A valine set among three prolines marks a loop on the target, an HTH hxlR-type domain-containing protein from Bacillales. Nearby lie strands and helices bearing lysines and arginines. The binder is a helical miniprotein of 82 residues.

Target sequence: MTSSPTTKHPDISLASCGYSRVLEIISNKWTSLVIYALENGSIRYGEMGRRIEGISKKMLTQTVRKLERDGLVQRHITPTVPPAVEYSLTPLGESLLLPMKELRQWARAHYASVEASRTAYDLANEKDSQSSTN

Starting binder: SILQEVIKEFIEELKGKNEFKVQFLKGVLKYVEQFEKEKGRDVTIEEFKEFEKSVLEHFDLDDEKRLRKLFKEVYKEFKKRQ

Predicted complex (target, then binder):
């Protein structure tokens, strides 16, 4: 009600929007799988690799470092014999679990409907196109 | 031993600058202390190289790279004192 009809909303750019940055995080397969692997507490690098089927050591390294840089994962090294490092979600990373769970639940419940609609649309447009060319 | 002294000096130098490396080197120091106490002799450079190989396989690739460089610095200083 407060914006003029001619004024474009200036607040949102995909390039600068924190929302779009977070969307990139949750849409990345490896990133989301690492977050889920850590949902129940800290684990070691090797165990994480075993839990995430198909992830290479290079990809796991890149993924945990990206998450650490973004403040979603933290690393804790202990001076045990031998030294060990464990990864855990930060409080910020833990706060992301619920939104991610909600989105997954929506997808599980509704994606078949999305696909059905897409298929019907494509068939209707294909039939119209074929009718047009006849 | 000389190796223990070298490791302790790196720990002191890195305190407040790189706590990940400090904690790593504290674990390395504990290993060397325990090994030398049990054996009643200094760890050999070959035994320490075997430890390096074994311990680094449990770290991510970026850590492994940085820590291998750190081991290289420890070896260099250790060799200077022999």
């Amino acid at each position: 009600m407060t914006s003029s009809p001619t004024t474009k909303h200036p607040d949102i750019s995909l390039a600068s929007c924190g929302y779009s940055r977070v969307l990139e995080i949750i849409s990345n397969k490896w990133t989301s799988l690492v977050i889920y692997a850590l949902e129940n507490g800290s684990i070691r690098y090797g165990e994480m690799g075993r839990r995430i089927e198909g992830i290479s050591k290079k990809m796991l390294t890149q993924t945990v470092r990206k998450l650490e840089r973004d403040g979603l994962v933290q690393r804790h090294i202990t001076p045990t014999v031998p030294p060990a490092v464990e990864y855990s979600l930060t409080p910020l990373g833990e706060s992301l679990l619920l939104p991610m769970k909600e989105l997954r639940q929506w997808a599980r419940a509704h994606y078949a409907s999305v696909e059905a609609s897409r298929t019907a649309y494509d068939l209707a447009n294909e039939k119209d196109s074929q009718s047009s060319t006849n | 031993s000389i190796l223990q002294e070298v490791i302790k000096e790196f720990i002191e130098e890195l305190k407040g600058k790189n706590e990940f490396k400090v904690q790593f080197l504290k674990g390395v120091l504990k290993y060397v202390e325990q090994f030398e106490k049990e054996k009643g002799r200094d760890v050999t450079i070959e035994e320490f190289k075997e430890f390096e190989k074994s311990v680094l396989e449990h770290f991510d690739l970026d850590d492994e790279k940085r820590l291998r460089k750190l081991f290289k610095e420890v070896y260099k200083e250790f060799k200077k004192r022999q």

All structures and outcomes here are predictions, not measurements. Each variant mutates the incumbent, the best design so far, and is compared with it.

## Position 58

What does H58D do in the binder's third helix? The calculation strongly favors it, making this variant the incumbent. Histidine only grazes the target's Tyr45 and Val85, whereas aspartate forms a salt bridge with its Arg44 and a hydrogen bond to its Gly46 backbone. A carboxylate probably suits this basic surface. Binder Phe59 also gains a backbone hydrogen bond to target Lys57.

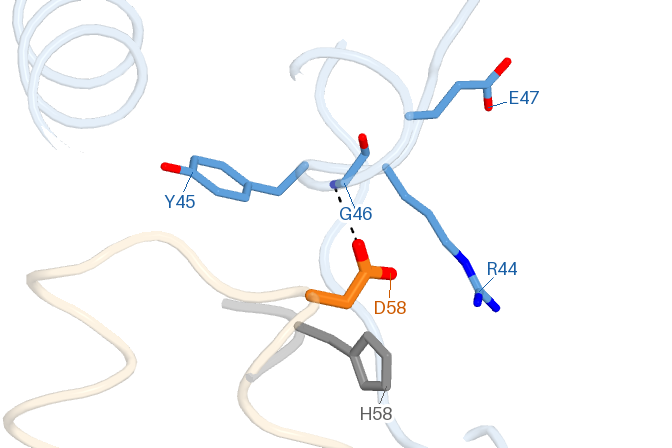
H58D near target Arg44, Tyr45 and Gly46, with the old side chain gray, the new one orange and target residues blue. Throughout, dashed lines are the polar contacts of just the one model drawn; the text follows the consensus of the predictions, so the two can differ.

## Position 20

How does F20E fare in the second helix? It is disfavored by the calculation. Phenylalanine rests on the target's Ile77 and Val85; glutamate keeps Ile77 and pairs with Arg75, but gives up Val85. Binder Asp58 also loses target Arg44. In this setting, the new salt bridge seems not to repay those losses.

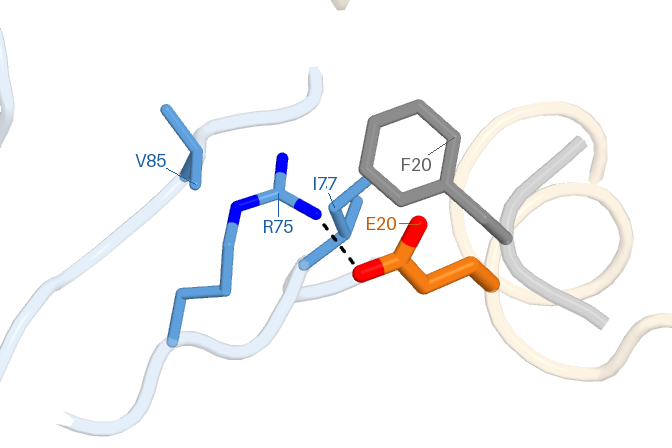
F20E beside target Arg75, Ile77 and Val85.

## Shorter side chains

What comes of F20L, L56V, F59L and E64D together? The calculation strongly disfavors them, and no reliable complex emerges. In the incumbent, both phenylalanines lie against target Val85, and Glu64 pairs with target Lys57. Shorter side chains may reach these partners poorly, but no single mutation can be blamed.

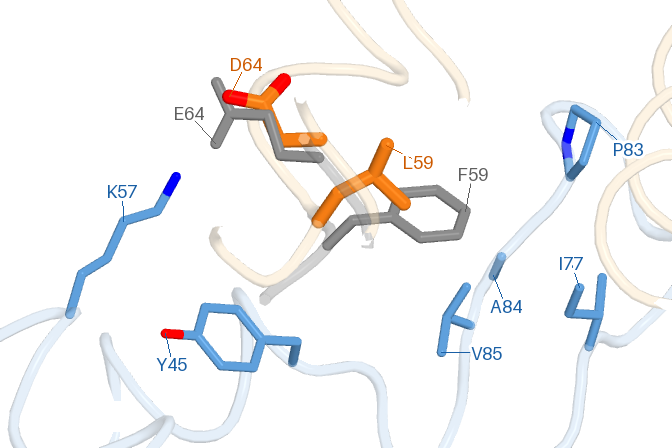
F59L and E64D with target Lys57, Pro83 and Val85.

## Around the binder's loop

And K30L, F59T, L61F and E64K? This variant is heavily disfavored, with no dependable binding arrangement predicted. Leucine cannot reproduce Lys30's hydrogen bond to the target's Pro79 backbone, and Lys64 puts a positive charge where glutamate pairs with target Lys57. Either could contribute, as could the reshaped side chains at 59 and 61.

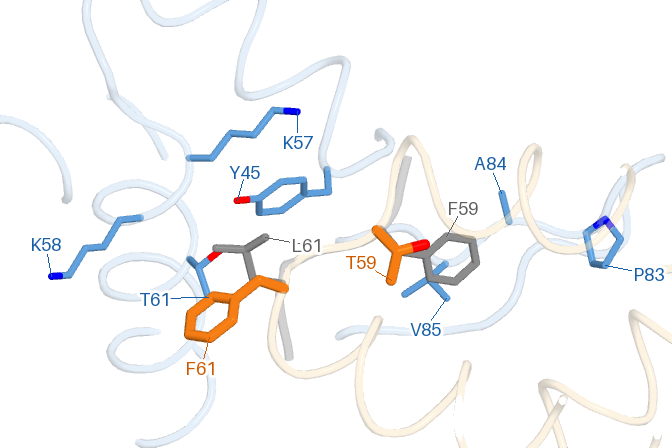
F59T and L61F near target Lys57, Thr61 and Val85.

## Leucine at 59

What does F59L do alone? The calculation disfavors it by a wide margin. Phenylalanine, in the binder's loop, covers the target's Pro83, Ala84 and Val85; of these, leucine keeps only Val85. Binder Phe24 also loses target Ile77, and binder Val55 loses target Pro83. In this background, the smaller side chain appears to loosen the surrounding packing.

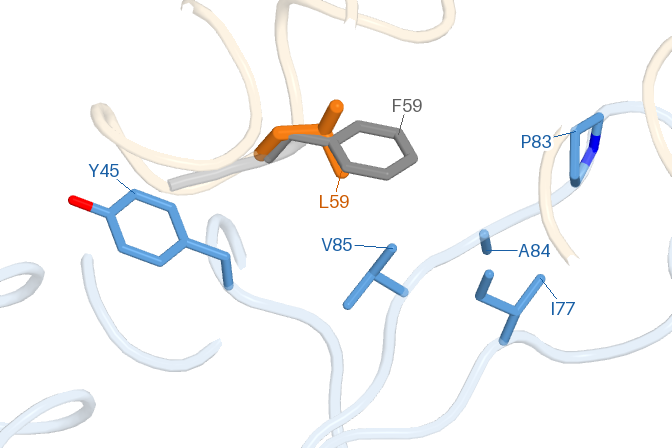
F59L beside target Pro83, Ala84 and Val85.

## Across three helices

How do K26E, F51Y, E57F and D62N fare? They are strongly disfavored. Binder Phe51 sits against target Pro82, which tyrosine only brushes. Neutral Asn62 gives up the salt bridge to target Arg65, and binder Asp58 loses its bridge to Arg44. Weaker charge pairing is a plausible cause, though the mutations cannot be separated.

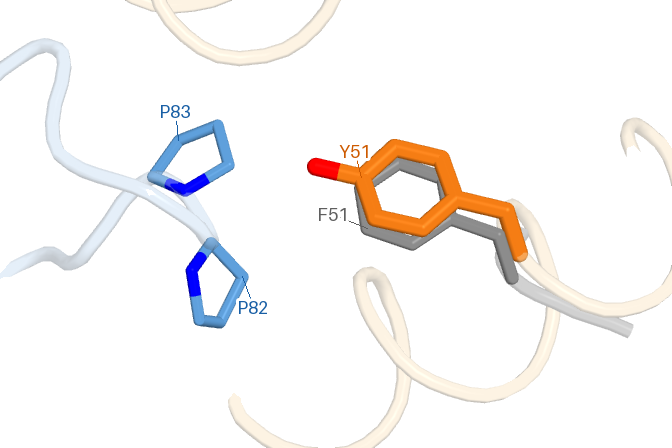
F51Y next to target Pro82 and Pro83.

## Position 31

What happens with Y31W in the second helix? The calculation is essentially indifferent, so the incumbent stays. Both rings lean on target Val81, and the larger one finds no additional partner.

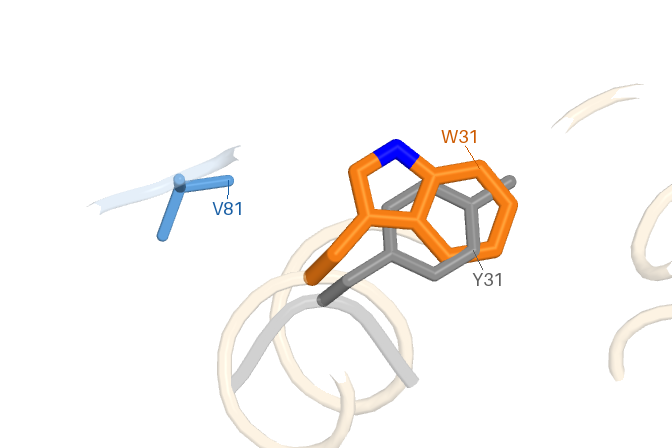
Y31W against target Val81.

## Helices two and three

What about F20L, Q23F, F51V and D58H? The calculation strongly disfavors the set and cannot place the binder with confidence. Restoring histidine removes the carboxylate that pairs with target Arg44, while the other mutations alter side chains lying on the target's Ile77, Val85 and Pro82. Their separate effects are unknown.

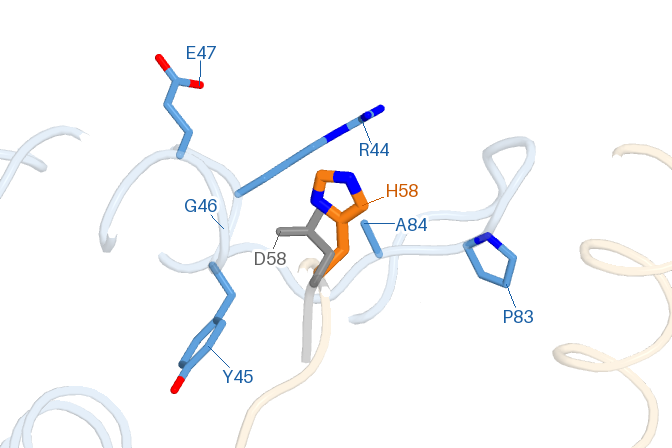
D58H near target Arg44, Tyr45 and Gly46.

## Glutamates in helix three

Where do Y31H, V32A, S54E and D58E lead? To a variant that is heavily disfavored. Binder His31 still meets target Val81, and positions 32 and 54 have no stable target partner before or after. The longer Glu58 trades the target's Arg44 and Gly46 for a salt bridge with Arg50. That is the clearest contact change, but it is not shown to be the cause.

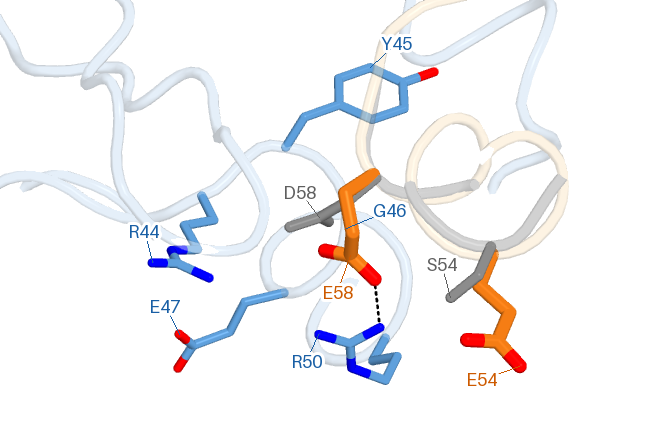
D58E and S54E near target Arg44, Gly46 and Arg50.

## Alanine at 59

How are E13L, V28T, F51Y and F59A judged? The calculation comes down strongly against them. Binder position 13 stays off the interface, Thr28 remains marginal, and Tyr51 retains target Pro82. Ala59 keeps its backbone hydrogen bond but leaves the target's Pro83, Ala84 and Val85, and binder Lys30 loses its bond to Pro79. A methyl group may be too small to fill the space at 59.

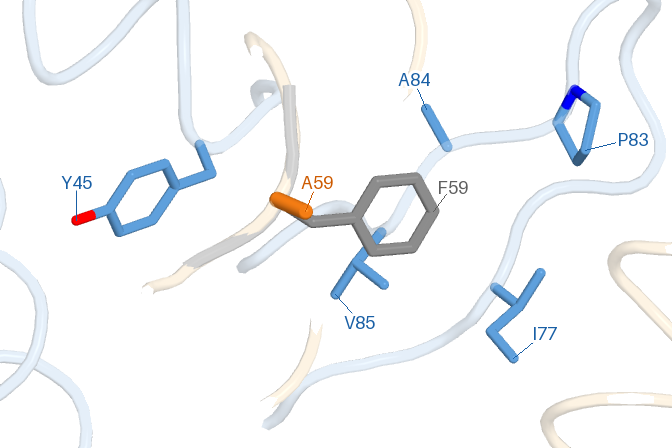
F59A facing target Pro83, Ala84 and Val85.

## A proline in helix two

What follows from F20W, F24P, F59L and D62H? They are strongly disfavored, and the predicted complex is unreliable. Proline could distort the helix where Phe24 covers the target's Ile77 and Pro83, and histidine removes the acid paired with target Arg65. Both explanations remain conjecture.

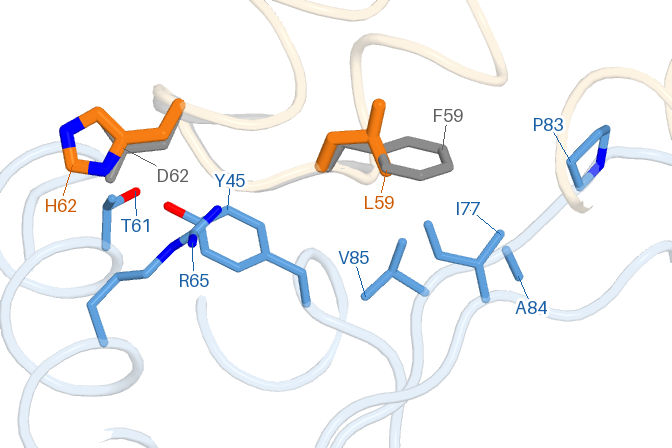
F59L and D62H with target Arg65, Pro83 and Val85.

## Tryptophan at 59

How does F59W compare? It is sharply disfavored by the calculation. Tryptophan keeps phenylalanine's partners, reaches target Ile77 and hydrogen-bonds to the target's Pro83 backbone. However, binder Phe20 loses Val85, Phe24 loses Ile77, and Lys30 loses its bond to Pro79. The bulky ring seems to gain contacts at the second helix's expense.

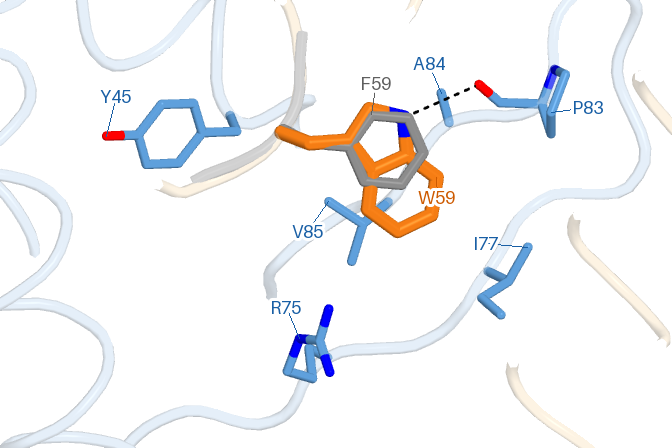
F59W among target Ile77, Pro83, Ala84 and Val85.

## Helix two and the loop

What do F20E, K26I, F59L and D60S do together? The calculation favors them, and all four pass into the new incumbent. Binder Glu20 pairs with target Arg75, Ile26 settles on target Pro79, which lysine only skims, and Leu59 holds target Val85. Ser60 stays against the target's Tyr45 and Thr61 but drops aspartate's links to Arg65 and Tyr87. Binder Asp58 shifts from the target's Arg44 and Gly46 to Arg50.

F20E and F59L are each disfavored alone, so their effects evidently depend on context. Better nonpolar packing at 26 may help, but neither K26I nor D60S is tested separately.

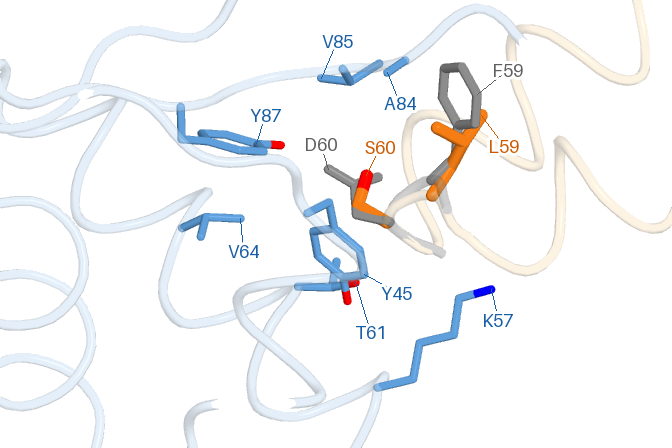
D60S and F59L near target Tyr45, Thr61, Val85 and Tyr87.

## Position 23

Does Q23K matter? It is neither favored nor disfavored to any clear degree, and the incumbent keeps glutamine. Both side chains lie along target Ile77, probably through their methylene groups, with the tip mattering little.

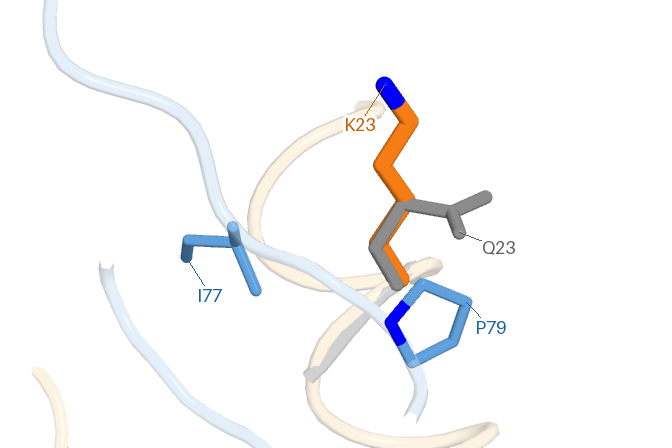
Q23K beside target Ile77 and Pro79.

## Facing the proline loop

What is the effect of V28Q, K30E, Q34L and E57R? The calculation strongly disfavors this variant. Binder Leu34 gains packing on target Val81, while 28 and 57 keep their contacts. Glu30 loses lysine's hydrogen bond to the target's Pro79 backbone and its close fit on Val81. A carboxylate cannot donate that bond, which may explain part of the result.

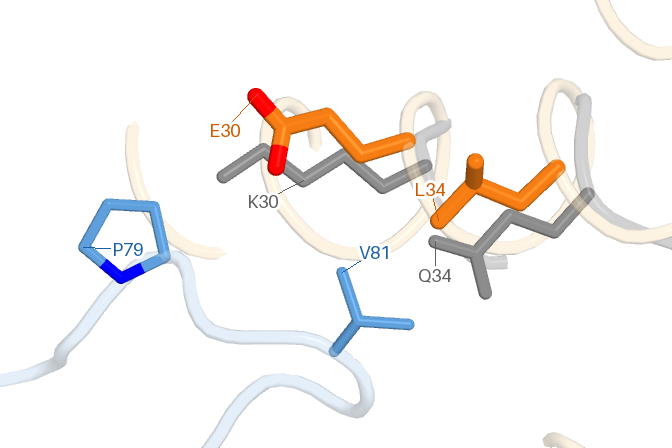
K30E and Q34L near target Pro79 and Val81.

## Aromatic positions

How do F24Q, Y31E, Q34V and L59F fare? They are heavily disfavored, with no trustworthy placement of the binder. Polar side chains replace the rings that cover the target's Ile77, Pro83 and Val81, a likely cost. The effect of restoring Phe59 cannot be read separately.

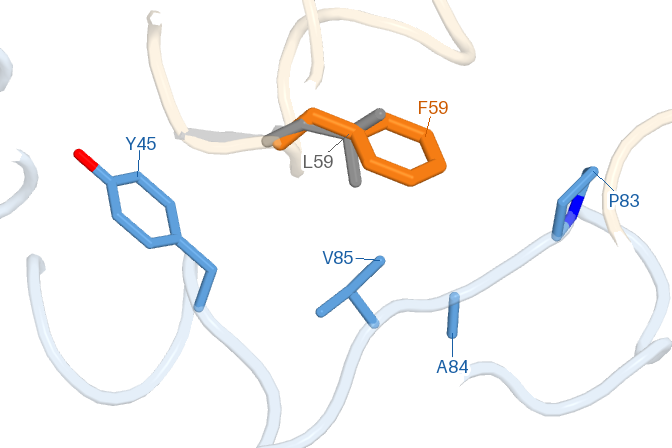
L59F beside target Pro83, Ala84 and Val85.

## What the target wants

The best design carries H58D, F20E, K26I, F59L and D60S. The calculation strongly favors it over the start and predicts its interface with confidence.

Final binder: SILQEVIKEFIEELKGKNEEKVQFLIGVLKYVEQFEKEKGRDVTIEEFKEFEKSVLEDLSLDDEKRLRKLFKEVYKEFKKRQ

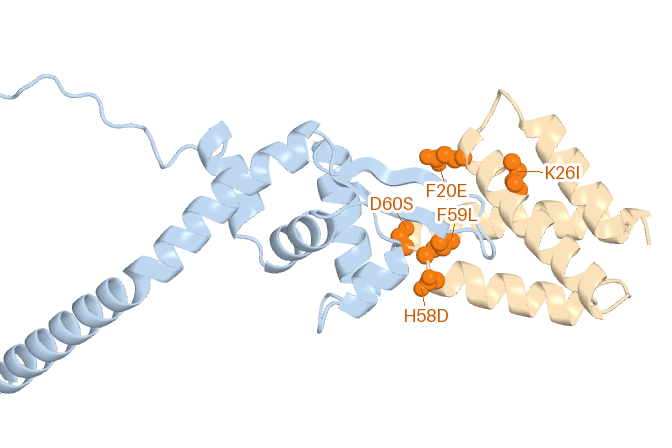
The final complex, with the target pale blue, the binder pale orange and side chains that differ from the start as orange spheres.

The predictions favor a binder that covers the target's strands and proline-rich loop with nonpolar groups: Phe24 on Ile77 and Pro83, Ile26 on Pro79, tyrosine or tryptophan at 31 on Val81, Phe51 and Val55 against the paired prolines, and Leu59 on Val85. Binder Lys30 donates a hydrogen bond to the target's Pro79 backbone, and binder Leu61 rests on the target helix bearing Thr61.

They also favor acids facing the target's basic residues. Aspartate at binder position 58, near Arg44 or Arg50, has the clearest support. In the best design, binder Glu20 and Asp63 pair with Arg75, Asp62 with Arg65, and Glu64 with Lys57.

The predictions argue against tryptophan at 59, and against F20E or F59L without accompanying changes. Stripping the rings from 24 and 31, replacing Lys30, or removing the acids at 62 and 64 also looks risky, though that evidence comes only from combined mutations.